The target is an LXG domain-containing protein from Bacillota, and the sequence used here may be just one domain of it. Its binding site lies on helices, with one stretch rich in arginine and glutamine and another that mixes polar and acidic side chains around a small alanine.

Target sequence: MKILHVRDLYHAIDGAMQSIDEKRRQLQQIRQSIRQFISLGHAFTGEGGDAIRNYYADCHIPFLTYLEQFLADFQHTLTQIKQAAASLESHEHEK

The binder is a nanobody, which starts as: EVQLVESGGGLVQAGGFLRLSCELRGSTSSSYAAAWFRQAPGKEREFVAGMGDTTDYAEFVKGRFTISRDNAKSTVYLQMSSLKPEDTAIYFCARLAALNFEKFEEDYQYWGRGTQVTVSS

Structure prediction before any mutation:
């Protein structure tokens, strides 16, 4: 039994997309902060400083990249669902 | 699978113009920021232009190059004018799953194979 109304679907998708936009902004700000931290390498020389910078670059940047890609793809999917629902609604009203 | 396909490169005389195109195939949309990088022989890959929430250019192309996009075609363009022999390089299109572009090549997830631009004197 389906109980989903198209208007409720639009509201849910719009809310999810707003939340995803906010998360994407936060992730990019974190990426930029990590890049600034890594660039301090000239201020903290030596193997200890290199190890810390490499850990952030090798672990945290790729993980952020994966999350950013997941959220962008999720928004794309939500947009497609919204477009499909709008197309169905239009055909129902043409009669 | 996501794939970037560049086109529009070639040989042009100094002072001429070219328009590079980069089509995104395989799914994802305007949700990705876009950039152009270039690599001349014996040099490192360098940022040329980026587009996302904002648009910016490397200083050496400012006023001569324009990045734009057509979301209906999932395509990003680099309009190049007042071309100089120094602009000779392989030009790469790149996409990043973020709201705005970055200037570091390491941040980009998808890359085209590149298109050669040669500017003769």
């Amino acid at each position: 039994m389906k109980i989903l109304h198209v208007r409720d679907l639009y509201h849910a998708i719009d809310g999810a997309m707003q939340s995803i936009d906010e998360k994407r902004r936060q992730l990019q700000q974190i990426r930029q902060s990590i890049r600034q931290f890594i660039s301090l390498g000239h201020a903290f020389t030596g193997e200890g400083g290199d190890a810390i910078r490499n850990y952030y670059a090798d672990c945290h940047i790729p993980f952020l990249t994966y999350l950013e890609q997941f959220l962008a793809d999720f928004q794309h999917t939500l947009t497609q669902i919204k477009q499909a629902a709008a197309s169905l609604e239009s055909h129902e009203h043409e009669k | 699978e996501v794939q970037l396909v560049e086109s529009g490169g070639g040989l042009v005389q100094a002072g001429g113009f070219l328009r590079l195109s980069c089509e995104l195939r395989g799914s994802t949309s305007s949700s990705y920021a876009a950039a152009w990088f270039r690599q001349a022989p014996g040099k490192e890959r360098e940022f040329v232009a980026g587009m996302g929430d904002t648009t910016d250019y490397a200083e050496f192309v400012k006023g001569r190059f324009t990045i734009s996009r057509d979301n209906a075609k999932s395509t990003v363009y680099l309009q190049m004018s007042s071309l100089k022999p120094e602009d000779t390089a392989i030009y790469f299109c790149a996409r990043l799953a973020a709201l705005n572009f970055e200037k570091f090549e390491e941040d980009y997830q998808y890359w085209g194979r590149g298109t050669q631009v040669t500017v003769s004197s």

All structures, and every verdict on whether a change helps or hurts binding, are computed rather than measured. Residues are numbered sequentially along each chain, with no antibody scheme.

At the start, the binder's CDR3 loop makes most of the contacts. Its Ala97 rests against target Glu68 and Gln69, its Leu99 lies along target Arg24 and Arg25, and its Asp107 forms salt bridges with target Arg31 and Arg35. Each variant is made from the best design so far, the incumbent, and compared with it.

## Tyr32Phe/Leu99Lys

How does Tyr32Phe/Leu99Lys alter the predicted interaction? It leaves it about the same, so the starting design stays.

Binder Tyr32 only grazes the target, whereas Phe32 settles against target Ala72. Lys99 keeps leucine's contact with target Arg24 and Arg25, adding a salt bridge to Asp21 and a backbone hydrogen bond to Gln28. It also brings positive charge close to those arginines, which may cancel the benefit.

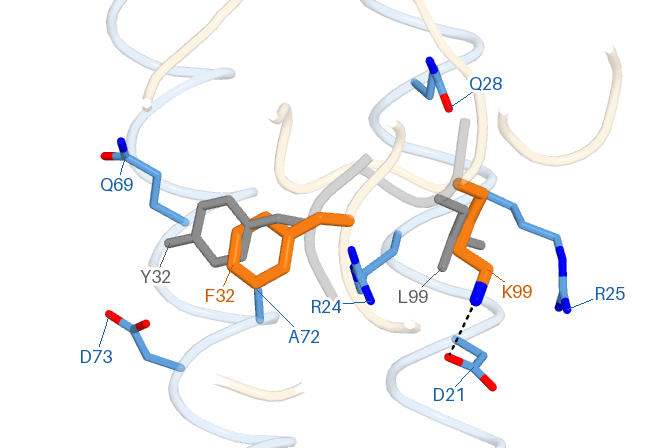
Leu99Lys and Tyr32Phe, with old side chains gray, new ones orange, and target residues including Asp21, Arg24, Arg25 and Ala72 blue. Each close-up shows one of several predicted models, with close polar atoms joined by dashes; the discussion ignores those that don't recur across predictions.

## Ser29Asp

Does predicted binding drop with Ser29Asp? No, it holds steady, and the incumbent is unchanged. Neither serine nor aspartate makes a lasting target contact from this CDR1 position.

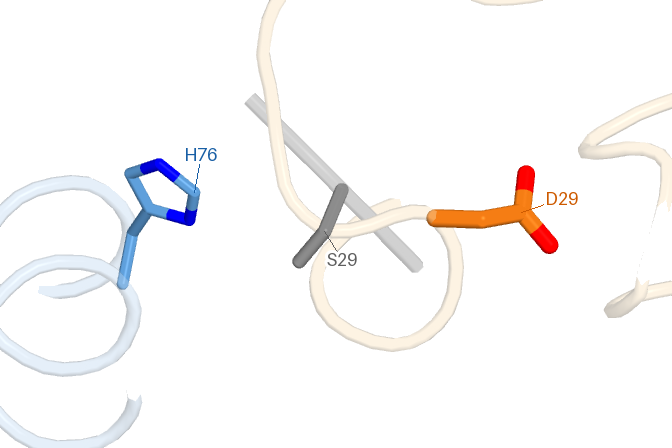
Ser29Asp, shown with target His76.

## Ser29Asn/Leu96Ile/Leu99Ile

Would Ser29Asn/Leu96Ile/Leu99Ile bind less well than the incumbent? No, it is predicted to bind better, and all three substitutions carry forward.

Unlike serine, binder Asn29 hydrogen-bonds to target Asp73 and leans against His76. Ile99 keeps the contact with target Arg24 and Arg25 and also reaches Asp21, while binder position 96 has no steady contact before or after. Elsewhere, binder Asp53 gains a salt bridge to target Arg25. Any of these new contacts could help, and no single substitution can take the credit.

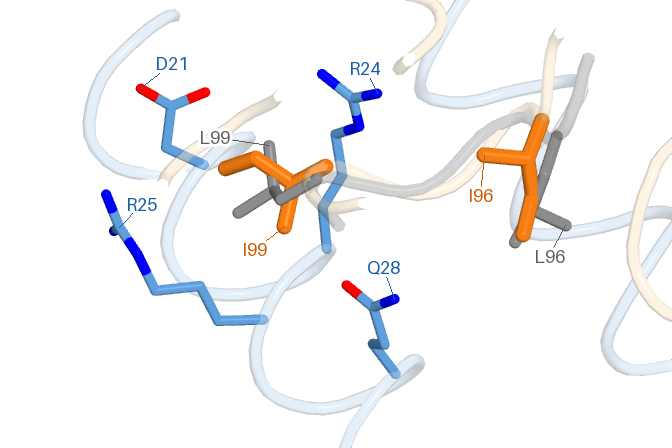
Leu99Ile and Leu96Ile, with target Asp21, Arg24, Arg25 and Gln28.

## Ile99Tyr/Asp107Ser

Does Ile99Tyr/Asp107Ser reduce the predicted affinity? Yes, sharply, and the variant is discarded.

It cannot be placed reliably on the target, so its contacts are unknown. Serine lacks the charge that lets binder Asp107 pair with target Arg31 and Arg35, and tyrosine is much bulkier than isoleucine. Either change could be responsible.

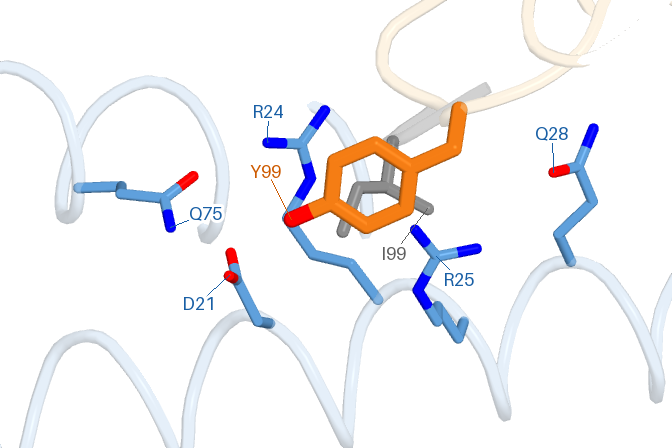
Ile99Tyr, with target residues including Asp21, Arg24 and Arg25.

## Ser30Thr

Does Ser30Thr show enhanced affinity over the incumbent? No, the prediction is comparable, and serine stays. Both side chains merely brush target His76, so the extra methyl group seems to have little to do.

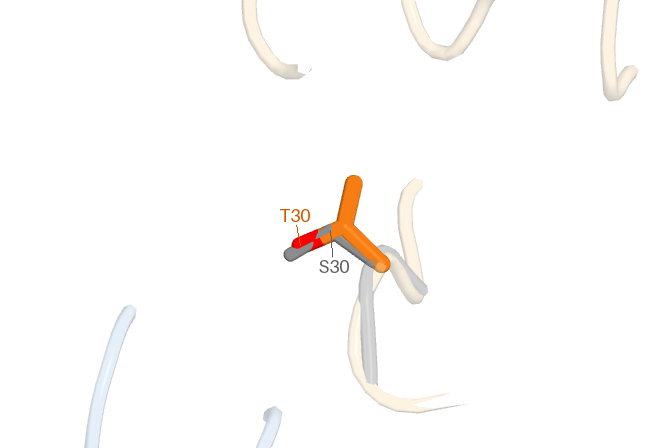
Ser30Thr, with no target residue near enough to draw.

## Ile99Leu/Asp107Tyr

Would Ile99Leu/Asp107Tyr be a gain or a loss for binding? A large predicted loss, so the incumbent stands.

No dependable model of the complex emerges. Because the starting design accommodates leucine at binder position 99, suspicion falls on Asp107Tyr, which swaps the acidic partner of target Arg31 and Arg35 for a large neutral ring.

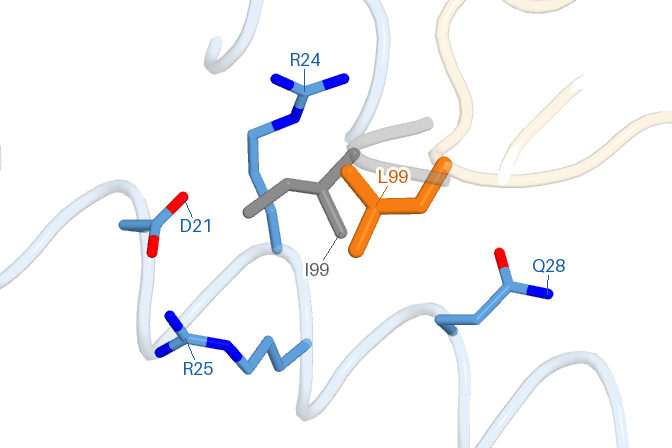
Ile99Leu, with target Asp21, Arg24, Arg25 and Gln28.

## Ser31Met/Ile99Phe

What does Ser31Met/Ile99Phe do to the modelled interaction? It diminishes it, and neither substitution is kept.

Binder Met31 retains serine's backbone hydrogen bond to target Arg24 and its contact with Ala72, and extends to Gln75 and His76. Phe99 trades target Asp21 for Gln28. Although other contacts appear, binder Asn29 loses target Asp73 and His76, and binder Asp53 loses its salt bridge. The larger side chains may shift the loops at the expense of these interactions.

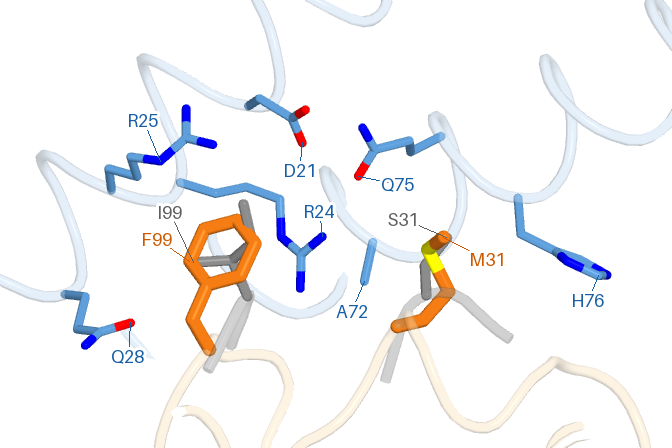
Ile99Phe and Ser31Met, with target residues including Arg24, Gln28, Ala72 and His76.

## Phe104Tyr

Does Phe104Tyr make predicted binding fall? No, it stays level, and phenylalanine is retained. Binder Phe104 rests against target Arg35, whereas tyrosine has no steady contact, suggesting that this interaction contributes little.

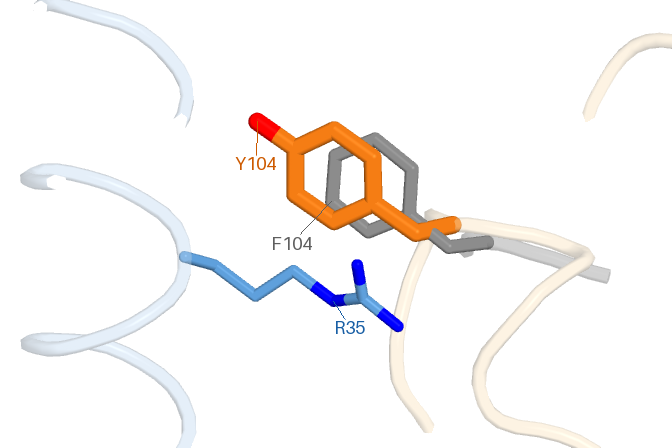
Phe104Tyr, shown with target Arg35.

## Asp53Ile

Would Asp53Ile bind less well than the incumbent? Yes, it is expected to, and it is set aside.

This CDR2 substitution removes the salt bridge to target Arg25, and isoleucine finds no replacement partner. Contacts in CDR3 also rearrange, with binder Asn100 losing its backbone hydrogen bond to target Gln28. As a lone substitution, it is good evidence that an acidic side chain suits this position.

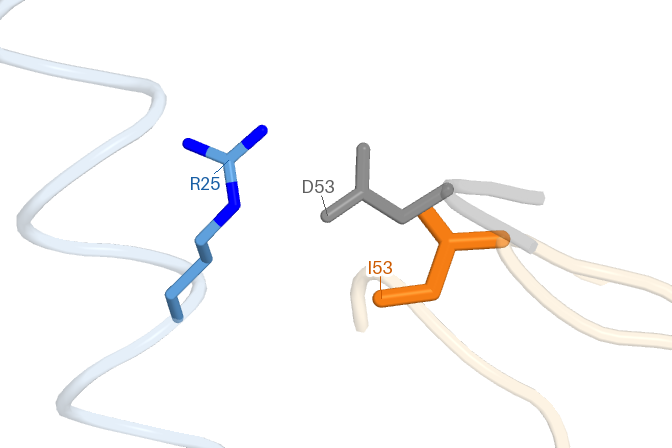
Asp53Ile, shown with target Arg25.

## Ser31Glu

Does Ser31Glu lower the computed affinity? No, it leaves it much as it is, and the incumbent remains.

Binder Glu31 keeps serine's contacts, adds a salt bridge to target Arg24, and touches Gln75 and His76. These additions do not explain the flat result, though the cost of pulling a charged group out of water may offset them.

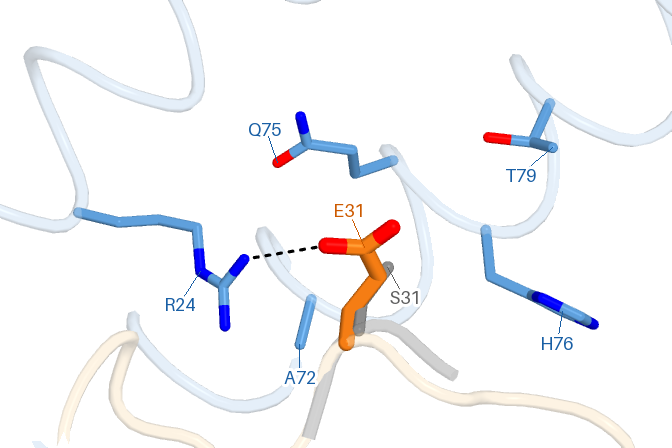
Ser31Glu, with target residues including Arg24, Ala72, Gln75 and His76.

## Asp53Glu

Does Asp53Glu improve on the incumbent's affinity? Yes, predicted affinity is enhanced, and this variant becomes the incumbent.

Binder Glu53 preserves the salt bridge with target Arg25 and now also lies against that residue. Its extra methylene group probably allows a closer fit with the same charge.

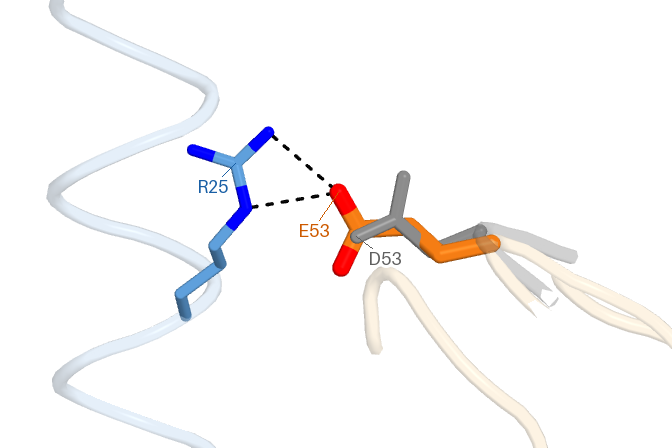
Asp53Glu, shown with target Arg25.

## Asn29Asp/Tyr32Ile/Gln109Glu

Is Asn29Asp/Tyr32Ile/Gln109Glu a gain or a loss? A heavy loss in predicted binding, and none of it is kept.

Binder Asp29 gives up asparagine's hydrogen bond to target Asp73 and puts a like charge near it. Ile32 loses the contact that tyrosine makes with target Ala72 in the incumbent, while Glu109 touches target Thr65 as glutamine does. Binder Ala98 also loses its backbone hydrogen bond to target Arg24. Aspartate is harmless in place of Ser29, so the lost contacts may matter more than repulsion alone.

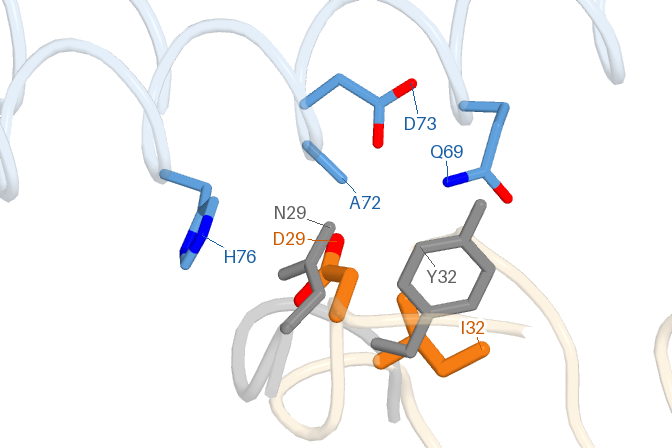
Asn29Asp and Tyr32Ile, with target Gln69, Ala72, Asp73 and His76.

## Glu53Asp/Ala97Val/Ile99Tyr

How does Glu53Asp/Ala97Val/Ile99Tyr change the predicted interaction? It greatly weakens it, so the incumbent holds.

Binder Asp53 keeps the salt bridge but loses glutamate's close fit against target Arg25. Val97 lacks alanine's backbone hydrogen bond to target Arg24. Tyr99 gains hydrogen bonds to target Asp21 and Arg24, yet in CDR1, Asn29 loses its contacts and Ser31 its backbone hydrogen bond. Added bulk in CDR3 may be displacing the neighboring loop.

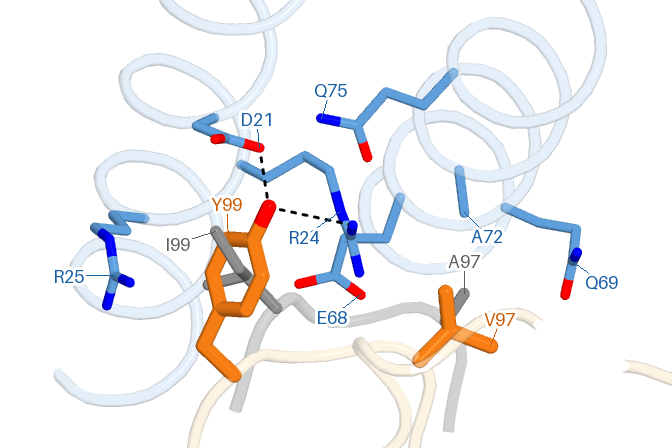
Ile99Tyr and Ala97Val, with target residues including Asp21, Arg24, Glu68 and Gln69.

## Thr28Gln/Ala97Ile/Asp107Tyr

Does modelled binding drop with Thr28Gln/Ala97Ile/Asp107Tyr? Yes, steeply, and the variant goes no further.

Its placement is too uncertain to read contacts from. In the incumbent, binder Thr28 hydrogen-bonds to target His76, Ala97 sits against target Glu68 and Gln69, and Asp107 pairs with target Arg31 and Arg35. Crowding at 97 and lost charge at 107 are plausible causes, but neither is isolated.

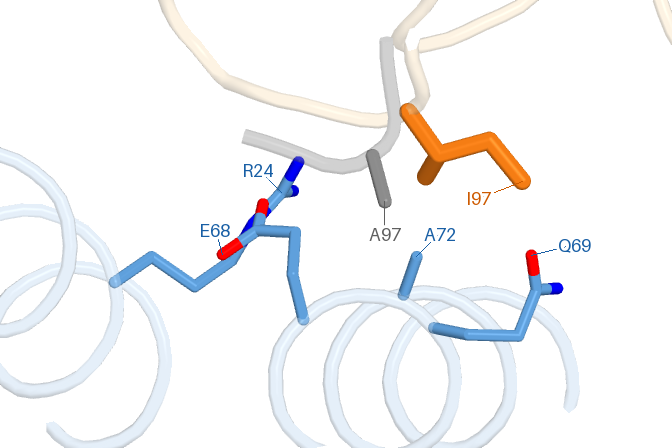
Ala97Ile, with target Arg24, Glu68, Gln69 and Ala72.

## Ser31Thr/Glu102Asp

Would Ser31Thr/Glu102Asp bind more weakly than the incumbent? No, it is predicted to bind better, and both substitutions carry forward.

Binder Thr31 keeps serine's contacts, adds a hydrogen bond to the backbone of target Ala72, and nestles against Gln75 and His76. The shorter Asp102 still hydrogen-bonds to target Gln28, but lets go of Gln32 and moves its salt bridge from Arg35 to Arg31. Binder Tyr32 also gains a hydrogen bond to target Asp73. The benefit could come from either substitution or both.

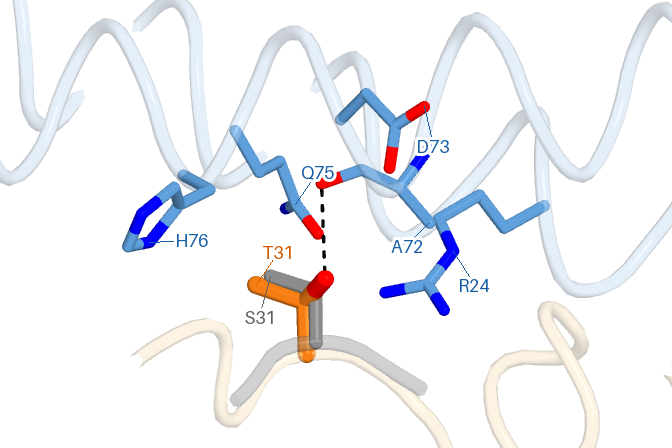
Ser31Thr, with target Arg24, Ala72, Asp73, Gln75 and His76.

## Asn100Arg/Asp107Glu/Gln109Lys

Does Asn100Arg/Asp107Glu/Gln109Lys reduce the expected affinity? Yes, by a wide margin, and the incumbent stays.

In the incumbent, these binder positions meet target Gln28, the Arg31 and Arg35 pair, and Gln69, respectively. The variant has no trustworthy bound structure to compare. Its added positive charges may be unwelcome at an arginine-rich site, and the longer Glu107 may fit poorly despite keeping its charge.

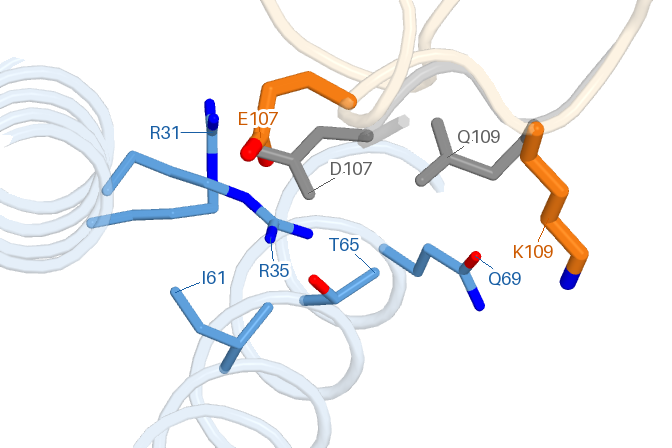
Asp107Glu and Gln109Lys, overlaid on the incumbent's pose, with target Arg31, Arg35, Ile61, Thr65 and Gln69.

## Thr31Ser/Ala97Leu/Asn100Phe

Would binding gain or lose from Thr31Ser/Ala97Leu/Asn100Phe? It is predicted to lose a great deal, and the variant is dropped.

Binder Ser31 now only skims target Arg24, without threonine's hydrogen bonds. Leu97 leaves target Arg24 and Gln69 for Ala72, while binder Tyr32 loses hold of target Ala72 and Asp73. Phe100 keeps the backbone hydrogen bond to target Gln28 and adds contact with Arg25. One reading is that leucine intrudes where CDR1 otherwise sits.

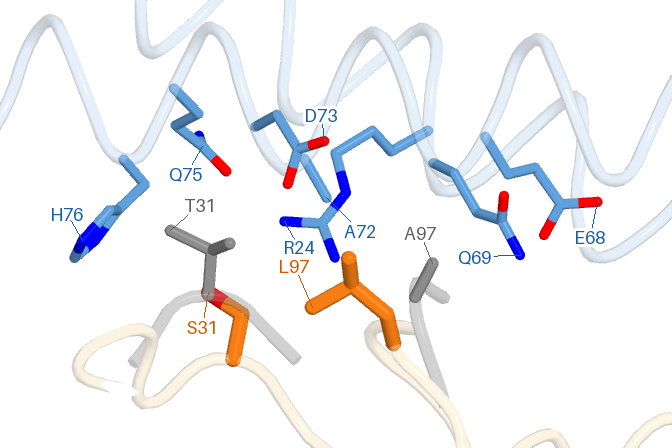
Thr31Ser and Ala97Leu, with target residues including Arg24, Gln69, Ala72 and Asp73.

## What this target wants

The best design overall is Ser29Asn/Ser31Thr/Asp53Glu/Leu96Ile/Leu99Ile/Glu102Asp. It is predicted to bind far better than the start, with moderate confidence in its modelled interface.

Final sequence: EVQLVESGGGLVQAGGFLRLSCELRGSTNSTYAAAWFRQAPGKEREFVAGMGETTDYAEFVKGRFTISRDNAKSTVYLQMSSLKPEDTAIYFCARIAAINFDKFEEDYQYWGRGTQVTVSS

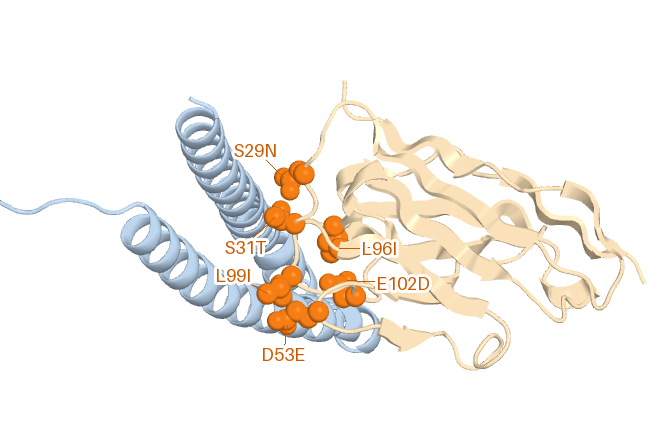
The final complex, with the target pale blue, the binder pale orange, and side chains that differ from the start as orange spheres.

The predictions favor acidic binder side chains facing the target's arginines. The clearest case is position 53, opposite target Arg25, where glutamate beats aspartate and aspartate beats isoleucine. Binder Asp102 pairs with target Arg31, and Asp107 with both Arg31 and Arg35. Every variant that replaces Asp107 fares far worse, although each carries other substitutions.

Where the CDR3 backbone hydrogen-bonds to target Arg24 and Gln28, the predictions favor alanine at binder position 97 and isoleucine at 99. In CDR1, they favor neutral hydrogen-bonding side chains, with Asn29, Thr31 and Tyr32 covering the target patch around Ala72, Asp73 and His76. These preferences rest mostly on combined substitutions.

On the same qualified evidence, the changes to avoid are larger side chains at binder position 97, aromatic rings at 99, and exchanging Asn29 for an acid beside target Asp73. Conservative changes at 30 and 104 make little predicted difference. A new contact does not guarantee better predicted binding, especially when another loop loses its hold as that contact forms.